# Shaping a minibinder for a DUF2087 protein

The target is a DUF2087 domain-containing protein from Pseudomonadota.

Target sequence: MSRTTYPFYTSDISALARSLKQQWALEPAAPGHLQILNMLARAAGFSNFQHLRAAAEAPVPVSNTHSPLTKRLLRYFDEQGRLMRWPTKFSEQLPCIWPIWASFPAQLEMSEKAANEWIKSAEAIGDHVLLRRELVNYKLITRTPDCRIYQRLEQDIPEELLEFMAEIERRKVALED

Starting binder: GPRPVYTVNFRAKSPKEFIKKAKKRFEFAKKNGLKLRLPQGFYGLSEDDEEELLSFIKDLIELHEEIRRYN

Backbone model:
């Protein structure tokens, strides 16, 4: 029987560590296996491990009429349309960064700090430096040599990504309600 | 003081790999006089490997305390 792994995500590692330390102090010297799983789940903001498992197994809603490419790319994004993990496959990295590009205002020069805020609004990874570097590398944004002025480069979205991009935008608008 | 902050997110396939990567980044931060911030973590948990889970909890708590004292 193959070993099952579950994605484990936390938005604040320091909070995770503090919660684990507090829970550990309340446990017997040798907590059972389920107790350990529940401790990790609670530290990550879930009621227990069953809640974490159910959340990790619940798909973000995806239309059955979506293309295979769109379905594959959407798995990197949350219900709010934010990029929540960086693809390990190089061929998927560029497609996934297009929604970050789309989050920038068109035809507006901005500081690095402002560019970072636009990137942060579109991602839940917490590594805007990585994403900013990739945006520059893929020529989706430009910057001056002194890194003082950034601007979105106006590019045609690849046709095969239009369905995917539309779904991301739908998620952003739906959550504004 | 106002040391620059080195913010690191990364993906790991396991808790052990996450700790290893985090320690490597912490050594880099110390060598370069940077504060280290780990705002997010993403890794696979195996339901079946109790020793891995216990080791992760211990290592994470220790690492957090070391980073806090250093920062």
């Amino acid at each position: 029987m193959s070993r099952t792994t579950y994605p484990f995500y936390t938005s604040d590692i320091s909070a995770l560590a503090r919660s684990l330390k507090q829970q550990w102090a309340l446990e017997p010297a040798a907590p059972g296996h389920l107790q350990i799983l529940n401790m990790l789940a609670r530290a990550a903001g879930f009621s227990n491990f069953q809640h974490l498992r159910a959340a990790a197994e619940a798909p973000v809603p995806v239309s059955n009429t979506h293309s295979p490419l769109t379905k594959r790319l959407l798995r990197y994004f949350d219900e709010q349309g934010r990029l929540m993990r960086w693809p390990t496959k190089f061929s998927e990295q560029l497609p996934c960064i297009w929604p970050i590009w789309a989050s920038f205002p068109a035809q507006l020069e901005m500081s690095e700090k402002a560019a970072n805020e636009w990137i942060k609004s579109a991602e839940a990874i917490g590594d805007h430096v990585l994403l900013r570097r990739e945006l520059v590398n893929y020529k989706l944004i430009t910057r001056t040599p002194d890194c003082r002025i950034y601007q979105r480069l106006e590019q045609d979205i690849p046709e095969e990504l239009l369905e995917f991009m539309a779904e991301i935008e739908r998620r952003k608008v739906a959550l504004e309600d | 003081g106002p040391r620059p902050v080195y913010t690191v997110n990364f993906r790991a396939k396991s808790p052990k790999e996450f700790i290893k990567k985090a320690k490597k980044r912490f050594e880099f931060a110390k060598k370069n006089g940077l504060k280290l911030r780990l705002p997010q973590g993403f890794y696979g948990l195996s339901e079946d490997d109790e020793e891995e889970l216990l080791s992760f909890i211990k290592d994470l708590i220790e690492l957090h305390e070391e980073i806090r004292r250093y920062n």

All structures and binding effects described here are computed; none were measured in a laboratory.

## The binder's helices

What does F56V do in the binder's second helix?

Prediction: It is expected to hurt, so the start remains the working design. Binder F56 rests against target L40, whereas the valine candidate cannot be placed reliably. A short, branched side chain may lack the reach to cover this hydrophobic spot.

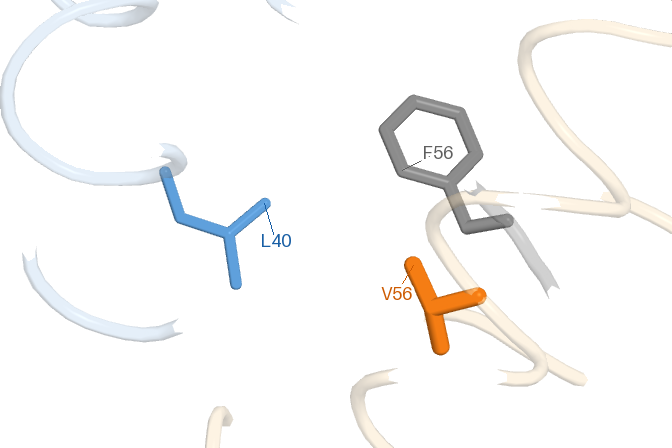
F56V beside target L40, with the old side chain in gray, the new one in orange and the target in blue. Dashes in these pictures mark polar contacts in a single prediction; the text goes by what most predictions agree on, which may be fewer bonds.

How does L53N, one turn earlier in that helix, fare?

Prediction: It comes out far ahead in the prediction and joins the working design. Leucine touches target I36, L37 and L40, while asparagine keeps only L40. Elsewhere, binder D49 gains a salt bridge to target R3, and binder K58 meets target W24. The small polar amide may let the helix settle more favorably.

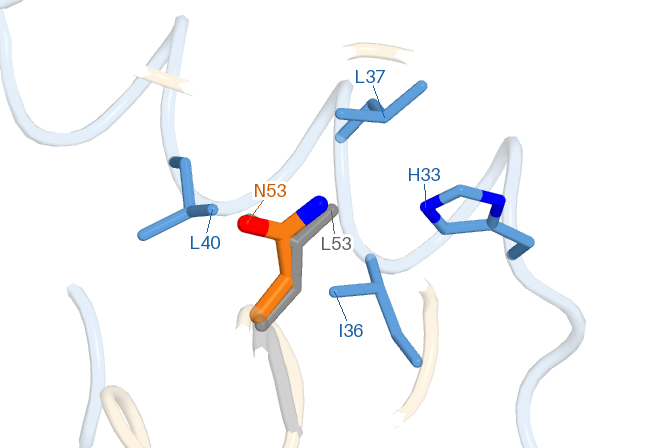
L53N with target H33, I36, L37 and L40, the old binder overlaid on the new pose.

What about F18V in the first helix?

Prediction: This change is predicted to impair binding and is dropped. The phenylalanine ring lies against target I13, but valine makes no lasting contact, probably because it is too short.

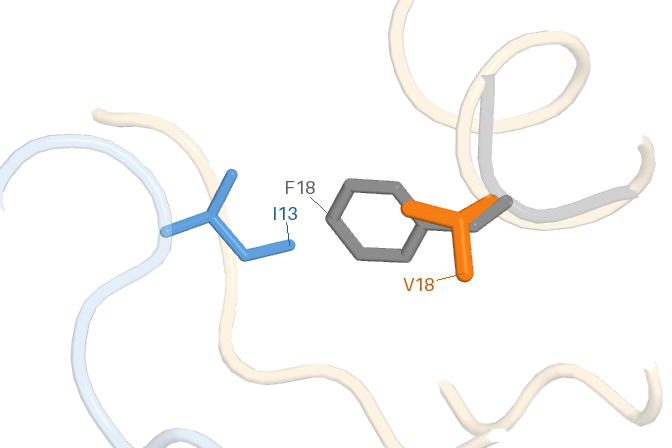
F18V near target I13, the old binder overlaid on the new pose.

## The strands and their surroundings

What happens with Q40N+L45F, in the binder strand that pairs with the target?

Prediction: The pair comes out behind in the prediction and is not kept. Shortening residue 40 preserves contact with target S11 but loses the hydrogen bond to target Y9. Binder F45 retains leucine's contacts and adds packing against target Y6, L40 and L52. This candidate alone cannot separate the two effects.

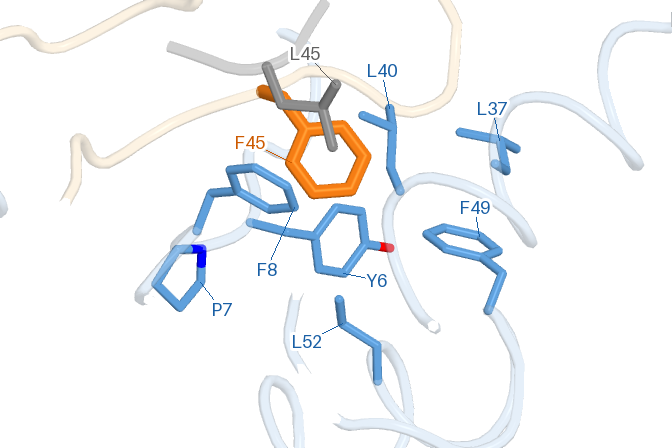
L45F among target Y6, P7, F8, L37, L40, F49 and L52.

How does R11H+N53V, spanning the second strand and second helix, compare?

Prediction: Predicted binding is greatly reduced, and both changes are discarded. Binder R11 grazes target K172 and V173, and binder N53 touches target L40, but neither replacement can be positioned with confidence. Losing the charge at 11, the polar amide at 53, or both could be responsible.

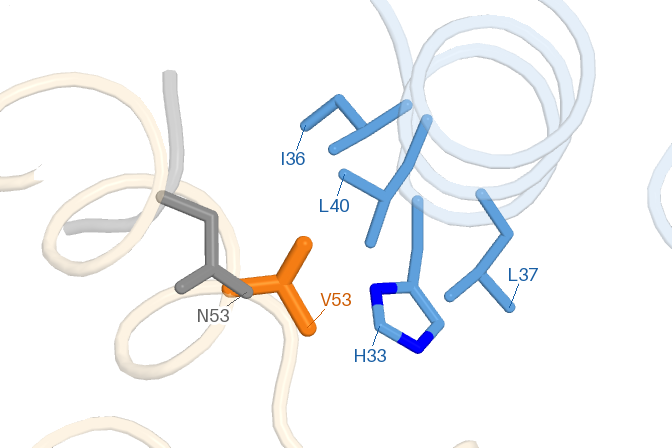
N53V with target H33, I36, L37 and L40.

What follows from R37P in the third strand?

Prediction: It is expected to hurt considerably, so arginine stays. Neither residue holds a steady contact with the target here, leaving the result unexplained by contacts. Proline restricts the backbone and lacks an amide hydrogen, so it may disturb the binder's own strand.

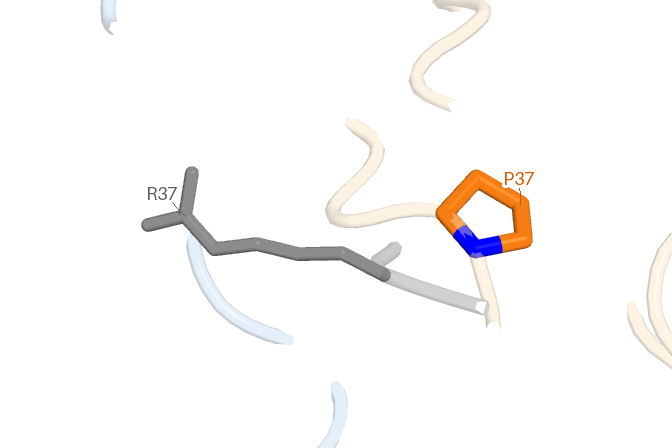
R37P, the old binder overlaid on the new pose, with no target residue near enough to draw.

What does L45F do on its own?

Prediction: It is predicted to impair binding, so leucine stays. Both residues form a backbone hydrogen bond with target Y6 and touch target F8, L37 and F49. The ring also presses on target Y6, L40 and L52, and binder F42 picks up target Y9. More contact need not mean a better fit: phenylalanine may crowd a pocket suited to leucine.

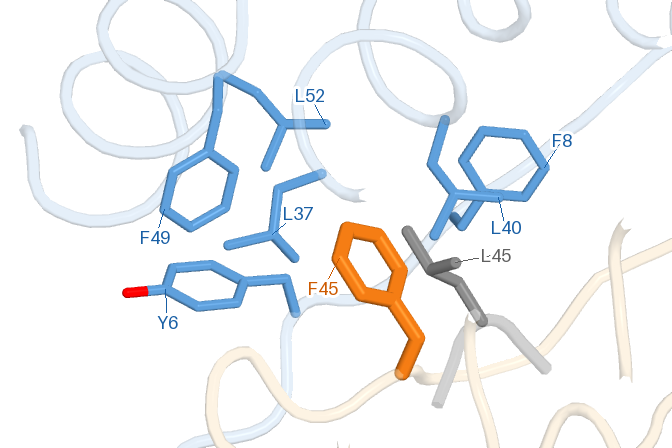
L45F surrounded by target Y6, F8, L37, L40, F49 and L52.

What comes of E47W+H64Y, in the loop after the pairing strand and in the second helix?

Prediction: This candidate falls behind in the prediction and is set aside. Tryptophan keeps the packing on target Y6 and F49 and adds contacts with target L37 and H33, but gives up glutamate's hydrogen bond to Y6 and salt bridge to target R53. Binder Y64 adds target R18 to histidine's contacts with target S14 and A17. Either larger ring could be the cause.

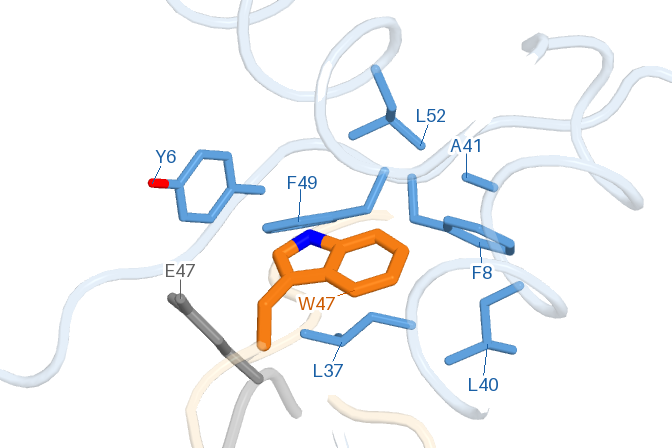
E47W with nearby target residues, including Y6, L37 and F49.

How does R11N fare in the second strand?

Prediction: Predicted binding is reduced, and arginine is retained. Its glancing contact with target K172 and V173 disappears with asparagine, although binder F42 gains target Y9. Length or positive charge may matter at this edge of the interface.

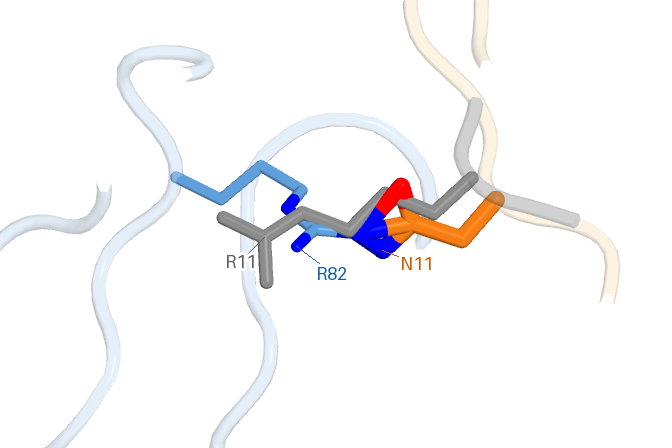
R11N with target R82, the old binder overlaid on the new pose.

What is the effect of Y43F in the pairing strand?

Prediction: It is predicted to improve binding and enters the working design. Tyrosine only brushes target F8 and V173, while phenylalanine packs against F8 and forms a backbone hydrogen bond with it. Binder F42 also meets target Y9, and binder E50 hydrogen-bonds to the backbone of target H33. Removing the hydroxyl plausibly lets the ring sit in nonpolar surroundings and the strands draw together.

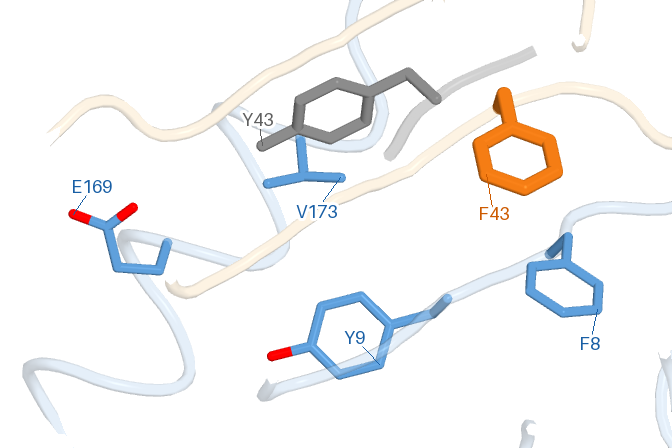
Y43F with target F8, Y9, E169 and V173.

Where does R11Y+L60S, in the second strand and second helix, land?

Prediction: The pair is expected to hurt and is left out. In the working design, binder R11 now touches target K172 and V173 and hydrogen-bonds to the K172 backbone; tyrosine lies against target E169 instead. Binder L60 covers target L16 and A17, whereas serine only skims target A17 and L20. Lost hydrophobic cover and the lost arginine are both plausible causes.

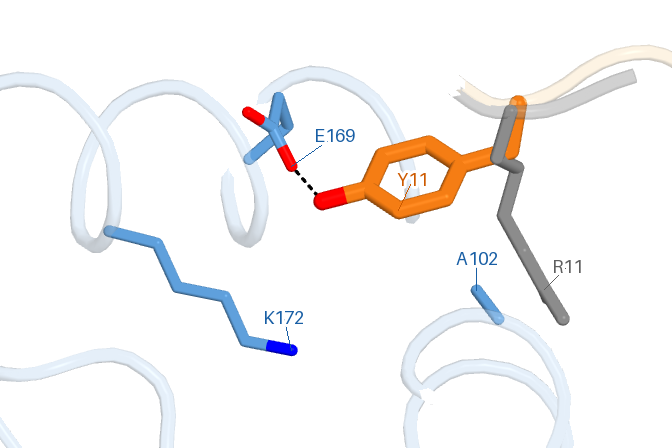
R11Y with target A102, E169 and K172, the old binder overlaid on the new pose.

And R11K at the same strand position?

Prediction: Predicted binding is about the same, so R11 remains. Lysine trades the contacts with target K172 and V173 for a faint approach to target E176 and D177. Taken with the asparagine result, this suggests that a long, positive side chain matters more than any particular contact.

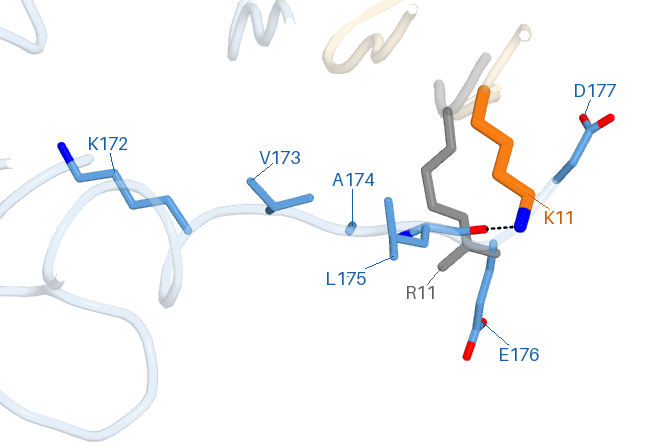
R11K beside the target stretch from K172 to D177.

## Where the pairing strand meets the loop

What does D48E do in the binder's loop?

Prediction: It leaves predicted binding essentially unchanged and is not adopted. Aspartate sits at the fringe of target T4 and H33, and glutamate adds only a light touch on target R3. Neither acid appears to engage the target firmly.

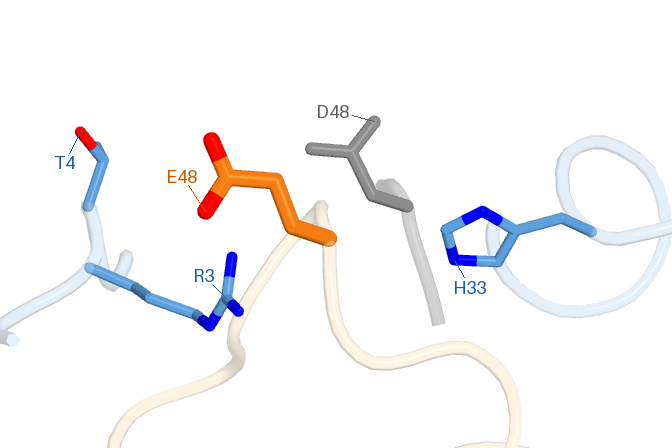
D48E near target R3, T4 and H33.

How does G44Y+D48Y, in the strand and loop, compare?

Prediction: The pair is expected to help, and both changes enter the working design. Glycine scarcely reaches target Y6, while binder Y44 rests on target P7. Binder Y48 turns a marginal contact with target T4 into packing. Elsewhere, binder Q40 and F42 gain packing on target Y9 and F8, respectively, and binder N53 hydrogen-bonds to target H33. The rings may extend the covered surface, though neither can be credited alone.

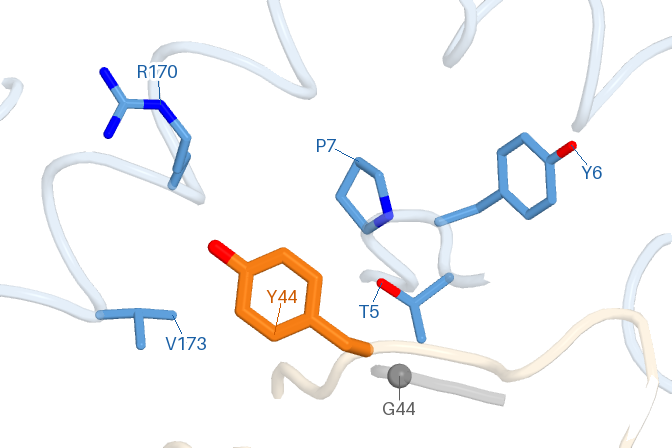
G44Y with target T5, Y6, P7, R170 and V173.

What happens with E47I in the loop?

Prediction: It comes out about level in the prediction, so glutamate stays. Isoleucine loses the salt bridge to target R53 and the hydrogen bonds to target Y6 and H33. It keeps the backbone bond to target T4 and the packing on target Y6 and F49, and adds packing on T4. Nonpolar contact may compensate for the lost polar bonds.

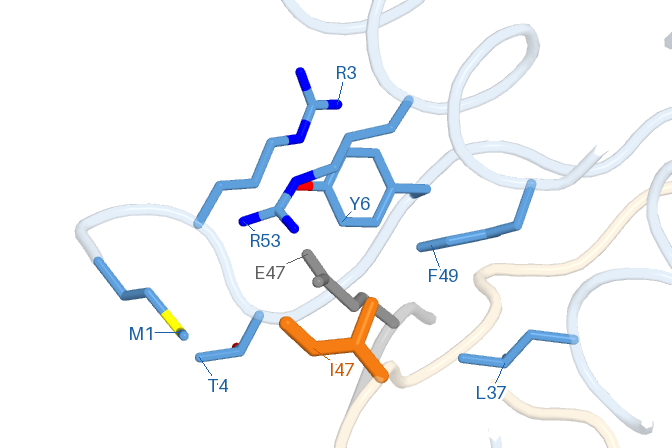
E47I with nearby target residues, including T4, Y6, F49 and R53.

What does L45D do in the pairing strand?

Prediction: It is predicted to impair binding severely and is rejected. Leucine bonds to the backbone of target Y6 and nestles against target F8 and L40, while the aspartate candidate has no dependable placement. Burying a charge among these hydrophobic residues is probably costly.

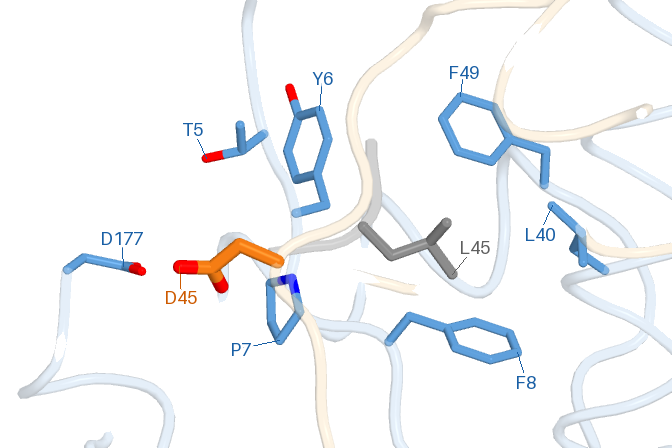
L45D with nearby target residues, including Y6, F8, L40 and F49.

## The interface as a whole

The best design carries Y43F+G44Y+D48Y+L53N. It comes out far ahead of the start in the prediction, and its interface is modelled with confidence.

Final binder: GPRPVYTVNFRAKSPKEFIKKAKKRFEFAKKNGLKLRLPQGFFYLSEYDEEENLSFIKDLIELHEEIRRYN

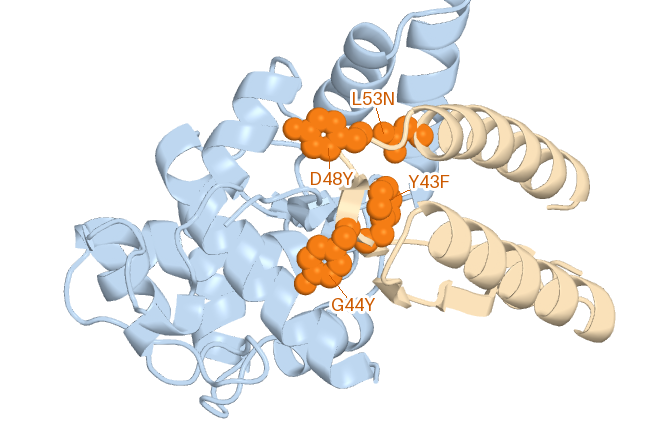
The final complex, with the target in pale blue, the binder in pale orange and side chains that differ from the start as orange spheres.

The predictions favor a binder strand whose residues 41, 43 and 45 pair with the backbone of target T10, F8 and Y6. Phenylalanine suits position 43 better than tyrosine, and position 45 prefers leucine to a ring or an acid. Tyrosines at 44 and 48, tested only together, extend the packing to target P7 and T4. Position 47 accepts glutamate or isoleucine.

On the second helix, the predictions favor polar asparagine at 53 and a large hydrophobic residue at 56, both beside target L40. Binder L54, I57, L60 and I61 continue that face across target L16, L20, W24 and I36, though none was changed alone. Elsewhere, they favor phenylalanine at 18 to reach target I13, and arginine or lysine at 11.

For predicted binding, the changes to avoid most are aspartate at 45, proline at 37 and the combination R11H+N53V, followed by shrinking F18 or F56, enlarging L45, or putting a short, neutral side chain at 11.